Target, an NADPH-dependent oxidoreductase from Nocardioides daphniae: MKIGYLVGSLSSISINRATFEAVRKNAPEGVEITEISIADLPLYSQDHDHDFPEVARQLKSAIEAADAVVVATPTFNDSFSGVAKNAIDWASRPWGQHSFNGKPVAVAGSSIAPHGGTPGTTAMAAVLAFGEAKVLETPST

Starting design, a 65-residue minibinder: MINFEELLEAIKKKFEKYDDIPDEIGDTIAKILMQIAKIDQYVQDRFGDPDDITEEELEKALEEQ

Structure prediction before any mutation:
């Protein structure tokens, strides 16, 4: 089973990054957890809908190949990160080819977010549900 | 923190909404989300700057469960 893991922050010292690495190394038996990289994505523009950057094509292929995707995001400004949204914008294009369409997805916040339905994860779940992902609600404490 | 059985049950209820998700995907996601929840609890309980937490420290926290 192949699980894609999208780390919604770019900082090398991000707790979201450390969480991904720990989870990947402790993957359940028979499960391969692979990062869906967002680090090299340019800012999305509709000018590129007919001339997709290779990194954006690779992003879409990684999402589409996974059996399910975990989207991890911090909460910034009461919402998810801008870099995570940029990745979703690329994955949603070209029009009619949203890579998350029909994809089982779980949203997680790996920050020090103690409350259930943290603003970042709640907002990201809504974004993915709009794209017709099959959103599996994350636990909250 | 939600225990694993409660998490798995909550995920299975969400699967009823989506007819075509295999049970094994739900089980796998529950295990991964439980690991993330254990890490979040460890981070909340740890004193100090969260930027000093290493992936090795988190790996050990998961293994001690």
């Amino acid at each position: 089973m192949k699980i894609g893991y999208l780390v919604g922050s770019l900082s090398s010292i991000s707790i979201n990054r450390a969480t991904f690495e720990a989870v990947r190394k402790n993957a359940p038996e028979g499960v391969e957890i692979t990062e869906i990289s967002i680090a090299d994505l340019p800012l999305y523009s509709q000018d590129h809908d007919h001339d997709f950057p290779e990194v954006a094509r690779q992003l879409k292929s990684a999402i589409e190949a996974a059996d399910a995707v975990v989207v991890a995001t911090p909460t910034f400004n009461d919402s998810f990160s801008g870099v995570a949204k940029n990745a979703i914008d690329w994955a949603s294009r070209p029009w009619g080819q949203h890579s998350f369409n029909g994809k089982p997805v779980a949203v997680a916040g790996s920050s020090i977010a103690p409350h259930g339905g943290t603003p970042g994860t709640t907002a990201m779940a809504a974004v993915l549900a709009f794209g017709e992902a099959k959103v599996l609600e994350t636990p909250s404490t | 923190m939600i225990n694993f059985e409660e998490l798995l049950e909550a995920i299975k209820k969400k699967f009823e909404k989506y007819d075509d998700i295999p049970d094994e995907i739900g089980d796998t996601i529950a295990k991964i989300l439980m690991q993330i929840a254990k890490i979040d609890q460890y981070v909340q309980d740890r004193f100090g700057d969260p930027d000093d937490i290493t992936e090795e420290e988190l790996e050990k926290a998961l293994e001690e469960q």

The site combined largely nonpolar target strands, bearing Ile3, Tyr5, Ile33, Ala68 and Ala106, with a helix that included Ile15 through Asn26. The binder's second helix lay across both, and its third ran along the target helix near Glu21 and Lys25. Its first helix and the following loop met the target loop from Lys134 to Pro139. All structures and binding effects here were computed, so experiments might show something different.

## Variant 1: Ala37 to Ile, Asp40 to Asn

In the binder's second helix, Ala37 had no steady contact, and Asp40 only grazed target Gly109, Ser110 and Ser111. With both replaced, predicted binding was enhanced, and the pair was carried forward.

Asn40 hydrogen-bonded to the backbone of target Gly109 and rested against Ser110, while binder Ile37 brushed target Thr138. An amide can donate a hydrogen bond where a carboxylate cannot, which may explain the gain, though neither replacement was tested alone.

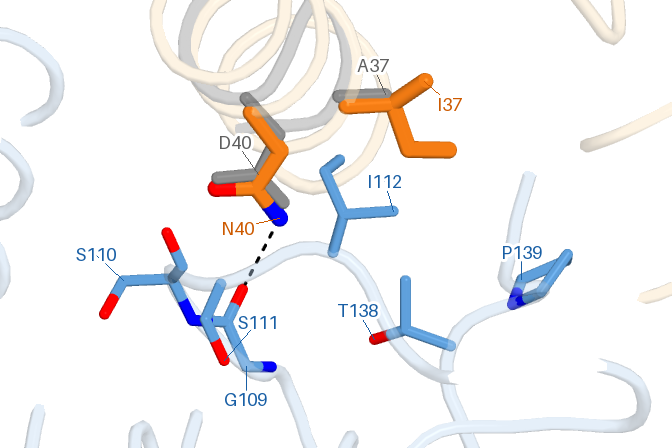
Asp40 to Asn and Ala37 to Ile near target Gly109, Ser110, Thr138 and Pro139, with old side chains gray, new ones orange and target residues blue. The close-ups each come from a single predicted structure, whose polar contacts are dashed; a bond that most other predictions lack is treated as absent in the text.

## Variant 2: Ile32 to Leu, Gln35 to Tyr

In the second helix, Ile32 sat against target Ile3 and Ile33, and binder Gln35 hydrogen-bonded to the backbone of target Asn26. With the replacements in place, the binder was expected to bind worse than the best design so far.

Leu32 added target Val70, and Tyr35 reached target Val23, but the backbone hydrogen bond disappeared. The extra nonpolar contact may not have repaid that loss.

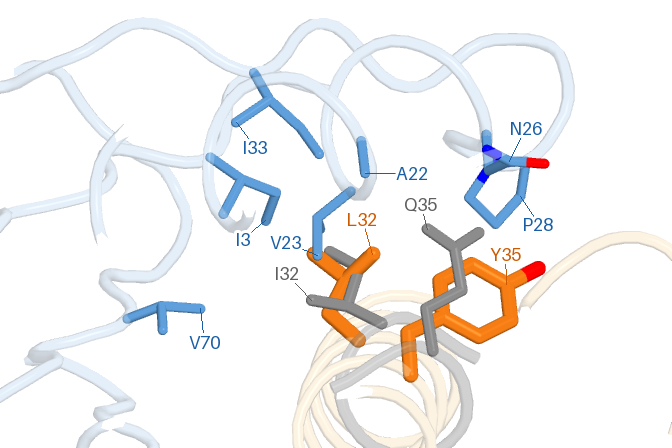
Ile32 to Leu and Gln35 to Tyr, with target Ile3, Val23, Asn26, Ile33 and Val70.

## Variant 3: Lys14 to Arg, Glu59 to Asp

Lys14, in the first helix, touched target Leu136. Glu59, in the third, lay against target Ala22 and formed a salt bridge with Lys25. When modeled, these charge-preserving replacements appeared to impair binding.

Arg14 kept the same partner. Asp59 kept the salt bridge and hydrogen-bonded to target Asn26 but left Ala22, and binder Glu55 lost its own bridge to target Lys25. The shorter acid may have changed how the third helix sat.

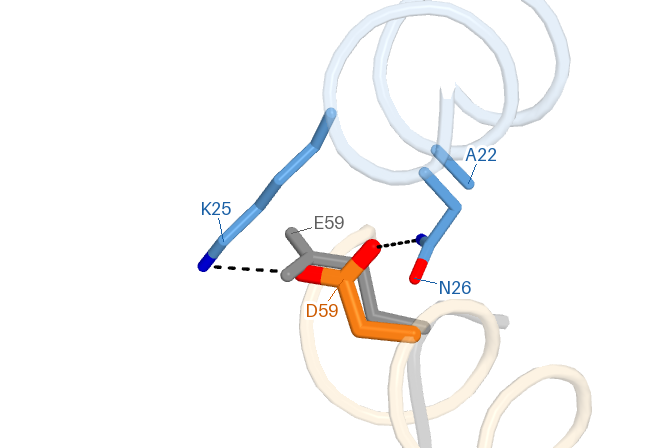
Glu59 to Asp beside target Ala22, Lys25 and Asn26.

## Variant 4: Val43 to Trp, Glu59 to Leu

Val43, in the second helix, touched target Ile15, while binder Glu59 met target Ala22 and Lys25. The binder bearing both replacements was predicted to engage the target less tightly than the best design so far.

Trp43 added target Ala18 and a hydrogen bond to Thr19, but binder Leu59 made no lasting contact. Losing the glutamate's packing and salt bridge could have outweighed anything the tryptophan offered.

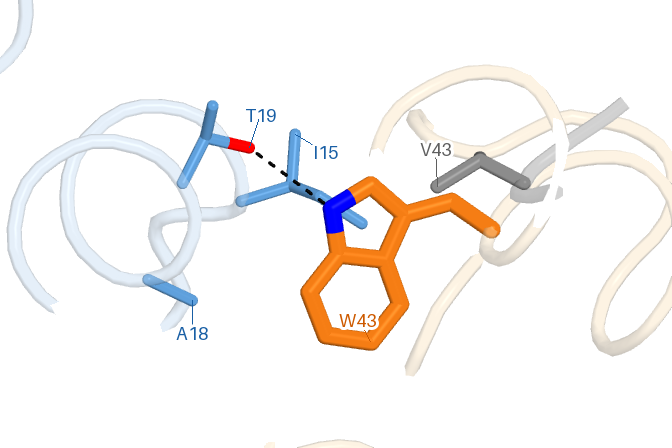
Val43 to Trp beside target Ile15, Ala18 and Thr19.

## Variant 5: Thr54 to Tyr, Leu62 to Glu

Binder loop residue Thr54 skimmed target Ala18, and Leu62 in the third helix rested on target Ala22 and Asn26. In the double mutant, predicted binding was diminished.

Neither new side chain held a contact, and the binder shifted on the target. A likely contributor was the exchange of a nonpolar packing residue for a charged one that prefers water.

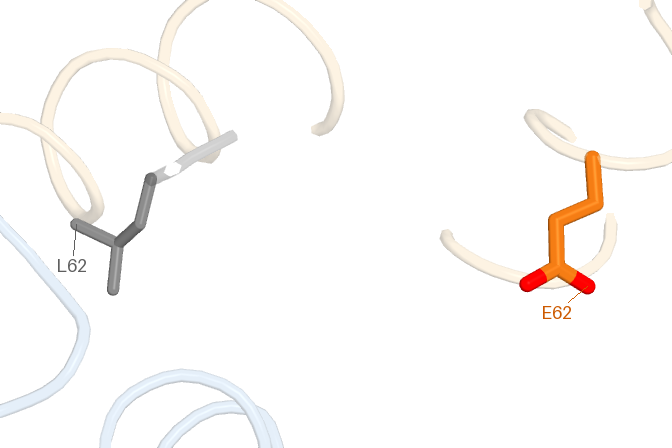
Leu62 to Glu, with the old binder laid onto the new pose and no target residue near enough to draw.

## Variant 6: Phe15 to Lys, Glu55 to Val

Phe15, in the first helix, leaned on target Leu136. Glu55, in the third, touched target Ala18 and bridged to Lys25, but also sat near the like charge of Glu21. With both replacements in place, the binder was expected to bind better, and it became the best design so far.

Val55 fitted against target Ala18, Glu21, Ala22 and Lys25, whereas binder Lys15 hardly reached target Leu136. Relief of charge repulsion and added nonpolar packing plausibly outweighed the lost salt bridge, although the lysine's share was not isolated.

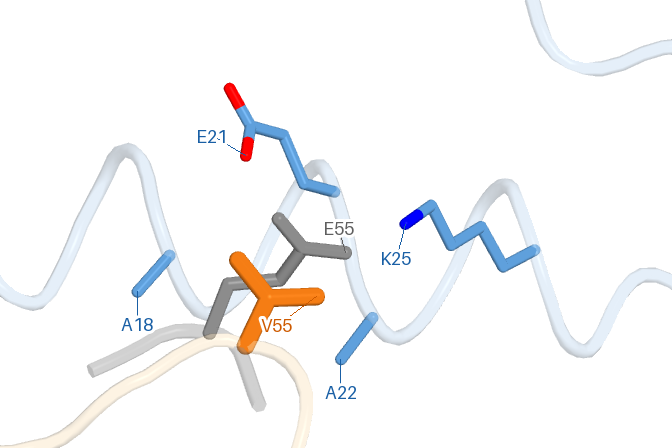
Glu55 to Val among target Ala18, Glu21, Ala22 and Lys25.

## Variant 7: Glu24 to Asp, Leu33 to Met

Along the second helix, Glu24 touched target Met1, and Leu33 touched target Ala106, Glu137 and Pro139. The modeled replacements appeared to leave binding about the same and were not kept.

Asp24 retained its partner, while Met33 lay on target Ala106 and Ala108. Trading loop contacts for a strand contact seemed to be a roughly even exchange.

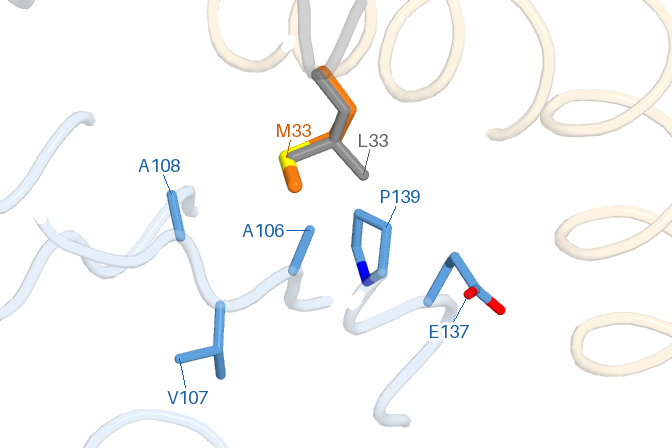
Leu33 to Met near target Ala106, Ala108, Glu137 and Pro139.

## Variant 8: Ile11 to Arg, Leu58 to Tyr

Ile11, in the first helix, contacted target Glu137, and Leu58, in the third, covered target Ala18 and Ala22. The binder bearing these replacements was predicted to engage far less tightly than the best design so far.

Arg11 found no steady partner, and binder Leu7 and Leu33 also left target Glu137. Tyr58 touched target Ile15 and Ala18 but not Ala22. Disturbing two separate patches at once may account for the size of the drop.

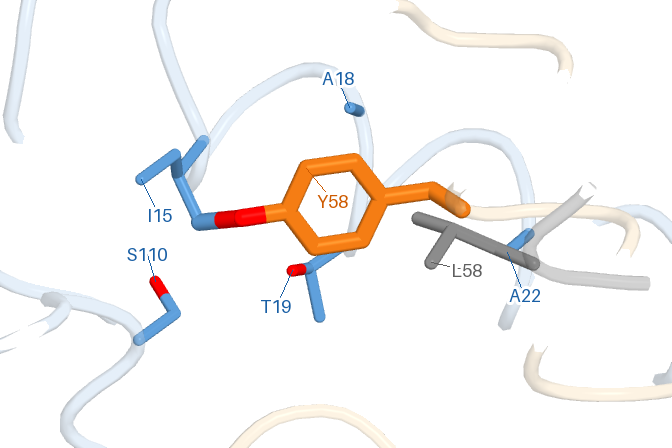
Leu58 to Tyr near target Ile15, Ala18, Thr19 and Ala22.

## Variant 9: Ile32 to Phe, Glu59 to Ser

Binder Ile32 lay against target Ile3 and Ile33, and binder Glu59 against target Ala22 and Lys25. Once both were replaced, computed binding was diminished.

Phe32 additionally reached target Val23, Ala27, Pro28 and Val31. Ser59 gave up the glutamate's packing for a hydrogen bond to target Asn26, against which binder Gln35 no longer packed. The ring may have crowded its neighbors, or the serine may have been too short.

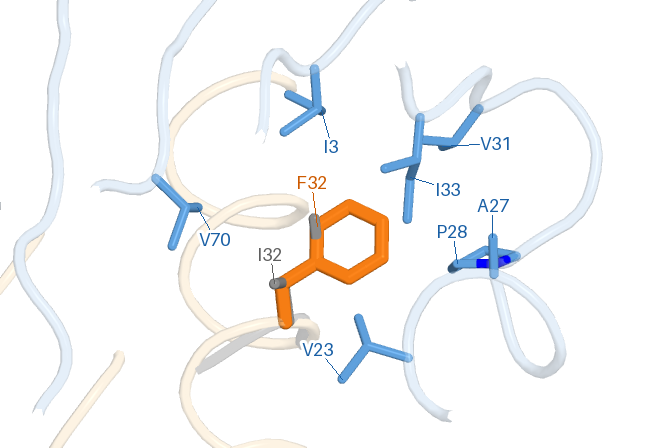
Ile32 to Phe among target Ile3, Val23, Pro28, Val31 and Ile33.

## Variant 10: Ala10 to Gln, Val55 to Ala

Ala10, in the first helix, grazed target Leu136 and Glu137, while binder Val55 met target Ala18, Glu21, Ala22 and Lys25. With the replacements in place, the binder was expected to bind about equally well, and they were not adopted.

Gln10 stayed peripheral. Ala55 kept only target Ala18 and Glu21, but binder Glu59 regained its salt bridge to target Lys25. This suggested that a small, uncharged residue could suffice at position 55.

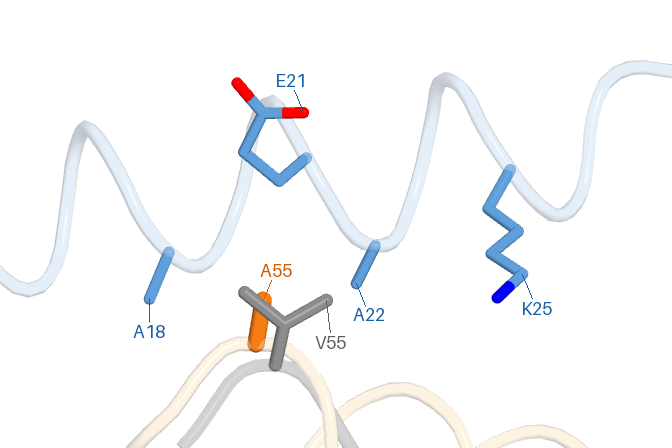
Val55 to Ala beside target Ala18, Glu21, Ala22 and Lys25.

## Variant 11: Tyr18 to Ser, Val55 to Phe

Binder loop residue Tyr18 rested on target Lys134 and hydrogen-bonded to the backbone of Val135. Binder Val55 faced the target helix from Ala18 to Lys25. When modeled, the pair appeared to impair binding severely.

Ser18 lost the tyrosine's interactions, and the first helix lost contacts with target Leu136 and Glu137. Phe55 kept most of the valine's partners. Loss of a loop anchor seemed the likelier cause, though the phenylalanine's bulk could have contributed.

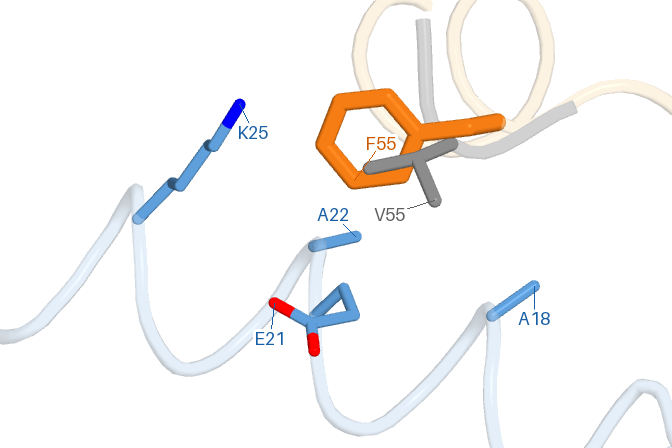
Val55 to Phe beside target Ala18, Glu21, Ala22 and Lys25.

## Variant 12: Ile32 to Leu, Ile39 to Phe

In the second helix, Ile32 contacted target Ile3 and Ile33, and Ile39 contacted target Thr19. The binder bearing both replacements was predicted to hold the target less tightly than the best design so far.

Leu32 added target Pro28. Phe39 spread onto target Ala18 and Ala22, while binder Val55 and Val43 lost contacts along that helix. The ring may have competed for surface that the binder already covered.

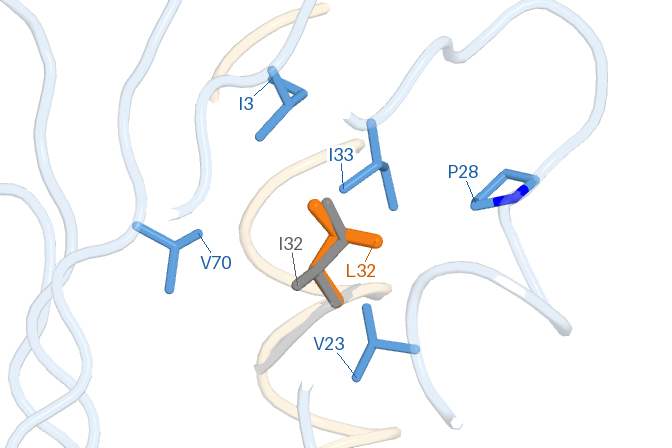
Ile32 to Leu near target Ile3, Pro28 and Ile33.

## Variant 13: Gln35 to Phe, Glu59 to Met

Binder Gln35 hydrogen-bonded to the backbone of target Asn26, and binder Glu59 touched target Ala22 and Lys25. With both made nonpolar, predicted binding was diminished.

Phe35 lay on target Ala22, Val23 and Asn26 without the hydrogen bond. Met59 kept the glutamate's partners, but binder Val55 and Leu58 came off target Ala22. As with tyrosine earlier, a ring at position 35 may have been a poor trade for a polar bond.

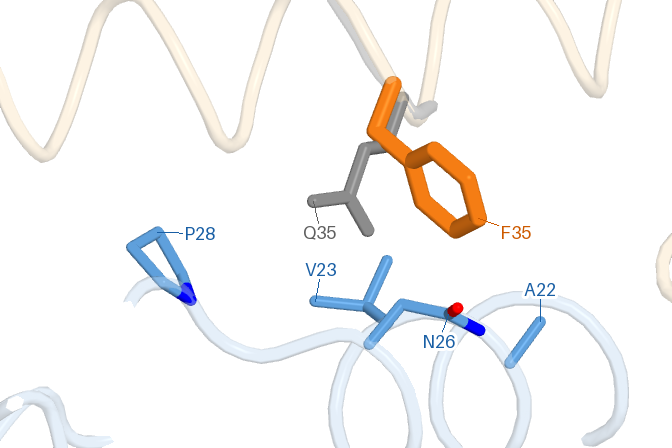
Gln35 to Phe near target Ala22, Val23 and Asn26.

## Variant 14: Ile29 to Val, Asp51 to Gln

Ile29, in the second helix, touched target Ala68, and binder loop residue Asp51 just reached target Ile13. With these replacements in place, binding was expected to stay about the same, and the best design so far was retained.

Val29 contacted target Leu136 instead, and Gln51 remained marginal. The smaller branched side chain apparently found comparable packing.

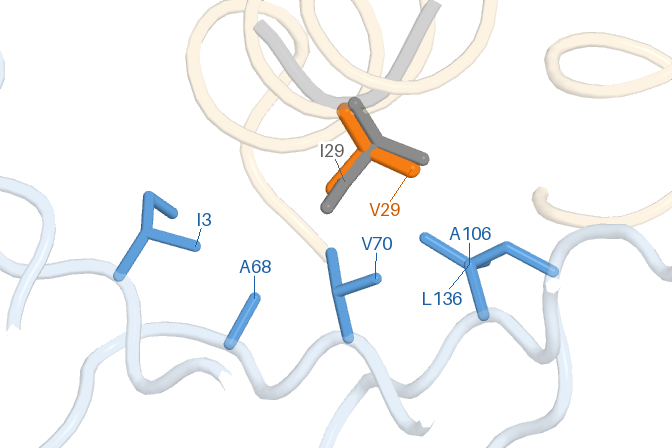
Ile29 to Val near target Ala68, Val70, Ala106 and Leu136.

## Variant 15: Ile37 to Lys, Leu58 to Pro

Binder Ile37 by now rested on target Pro139, and binder Leu58 on target Ala18 and Ala22. The modeled pair appeared to weaken binding.

Lys37 only brushed target Ser140 and Thr141, and Pro58 kept target Ala18 alone. Both positions lost nonpolar packing, and proline, which lacks a backbone amide hydrogen, may also have strained the third helix.

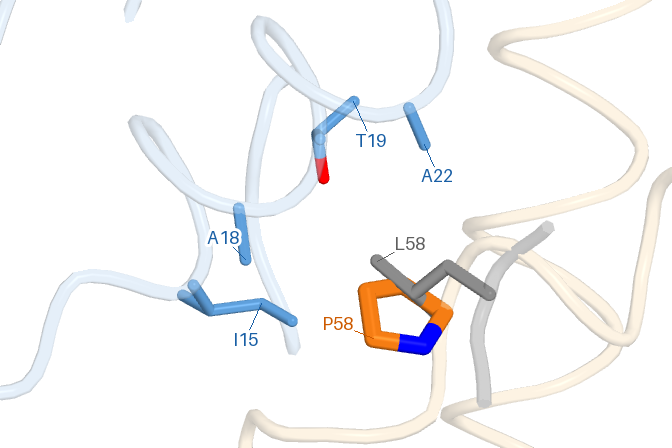
Leu58 to Pro near target Ile15, Ala18, Thr19 and Ala22.

## Variant 16: Tyr18 to Lys, Ile29 to Tyr

Binder Tyr18 engaged target Lys134 and Val135, and binder Ile29 touched target Ala68. The binder bearing these replacements was predicted to engage less tightly than the best design so far.

Lys18 kept the backbone hydrogen bond but lost the packing on target Lys134, a like charge. Tyr29 packed widely and hydrogen-bonded to the backbones of target Val69, Pro104 and Val105. These gains perhaps failed to offset the missing ring at position 18 and the first helix's lost contacts with target Leu136 and Glu137.

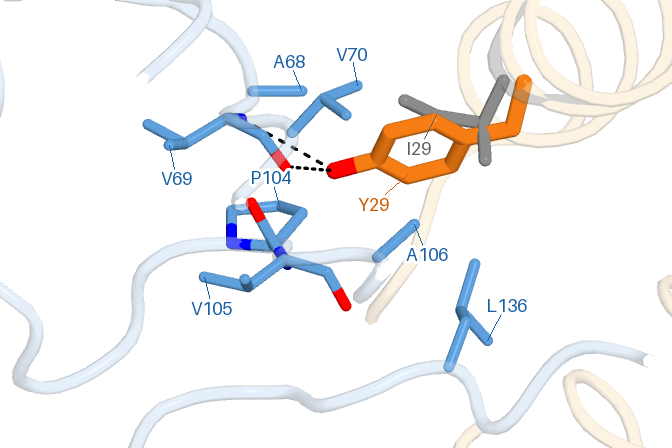
Ile29 to Tyr among target Ala68, Val69, Val70, Pro104 and Val105.

## Variant 17: Lys14 to Tyr, Asp51 to Phe

Binder Lys14 lay on target Leu136, and binder Asp51 skimmed target Ile13. With both made aromatic, computed binding was diminished.

Phe51 settled on target Ile13. Tyr14 covered target Lys134 through Leu136 and hydrogen-bonded to the Lys134 backbone, while binder Tyr18 lost its bond to target Val135. The new tyrosine may have displaced an existing interaction in making its own.

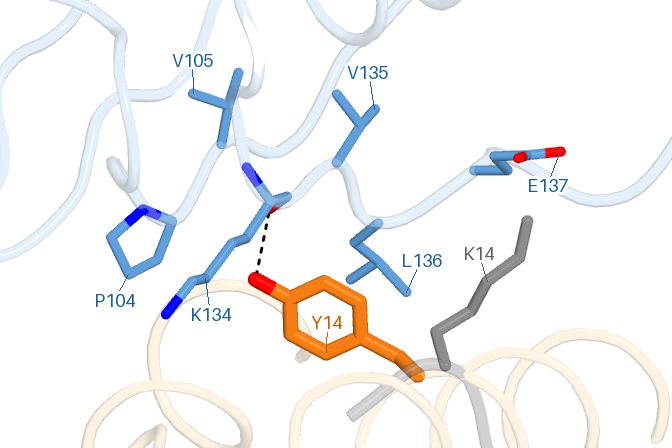
Lys14 to Tyr beside target Lys134, Val135, Leu136 and Glu137.

## Variant 18: Ile11 to Val, Leu58 to Gln

Binder Ile11 touched target Glu137, and binder Leu58 covered target Ala18 and Ala22. With both replacements in place, the binder was expected to bind worse.

Val11 kept its contact. Gln58 hydrogen-bonded to the backbone and side chain of target Thr19 but left Ala22, as tyrosine and proline had. The new bonds may not have covered the cost of taking a polar group out of water.

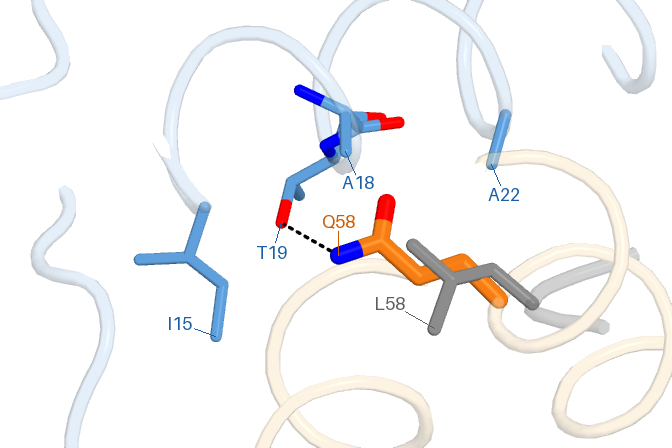
Leu58 to Gln near target Ala18, Thr19 and Ala22.

## The resulting design and what the target favors

The best design overall was variant 6, which carried Phe15 to Lys, Ala37 to Ile, Asp40 to Asn and Glu55 to Val. It was predicted to bind far better than the start, and its interface was modeled with confidence.

Final sequence: MINFEELLEAIKKKKEKYDDIPDEIGDTIAKILMQIIKINQYVQDRFGDPDDITVEELEKALEEQ

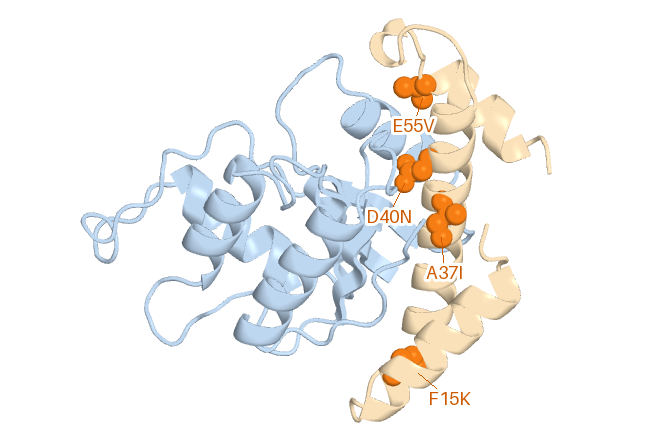
The whole final complex, with the target pale blue, the binder pale orange and side chains that differ from the start as orange spheres.

Because replacements always came in pairs, preferences at single positions remained inferences. The predictions favored an aliphatic face on the binder's second helix, with Ile29, Ile32, Leu33 and Ile36 over the target strands, Ile37 on target Pro139, and Ile39 and Val43 on the target helix. Valine at 29 and methionine at 33 were tolerated. Amides at binder positions 35 and 40 supplied hydrogen bonds to the backbones of target Asn26 and Gly109.

On the third helix, the predictions favored a small nonpolar residue at 55, leucine at 58 and 62, and glutamate at 59 near target Lys25. Against the target loop, they favored binder Tyr18 for both its ring and its hydrogen bond, supported by Leu7, Ile11 and Lys14.

They argued against an acid beside target Glu21, charges at binder packing positions 11, 37 and 62, and proline at 58. Every variant that introduced an aromatic ring was predicted to bind worse, often despite new contacts. What the predictions favored was modest side chains that fitted the surface and left the existing backbone hydrogen bonds intact.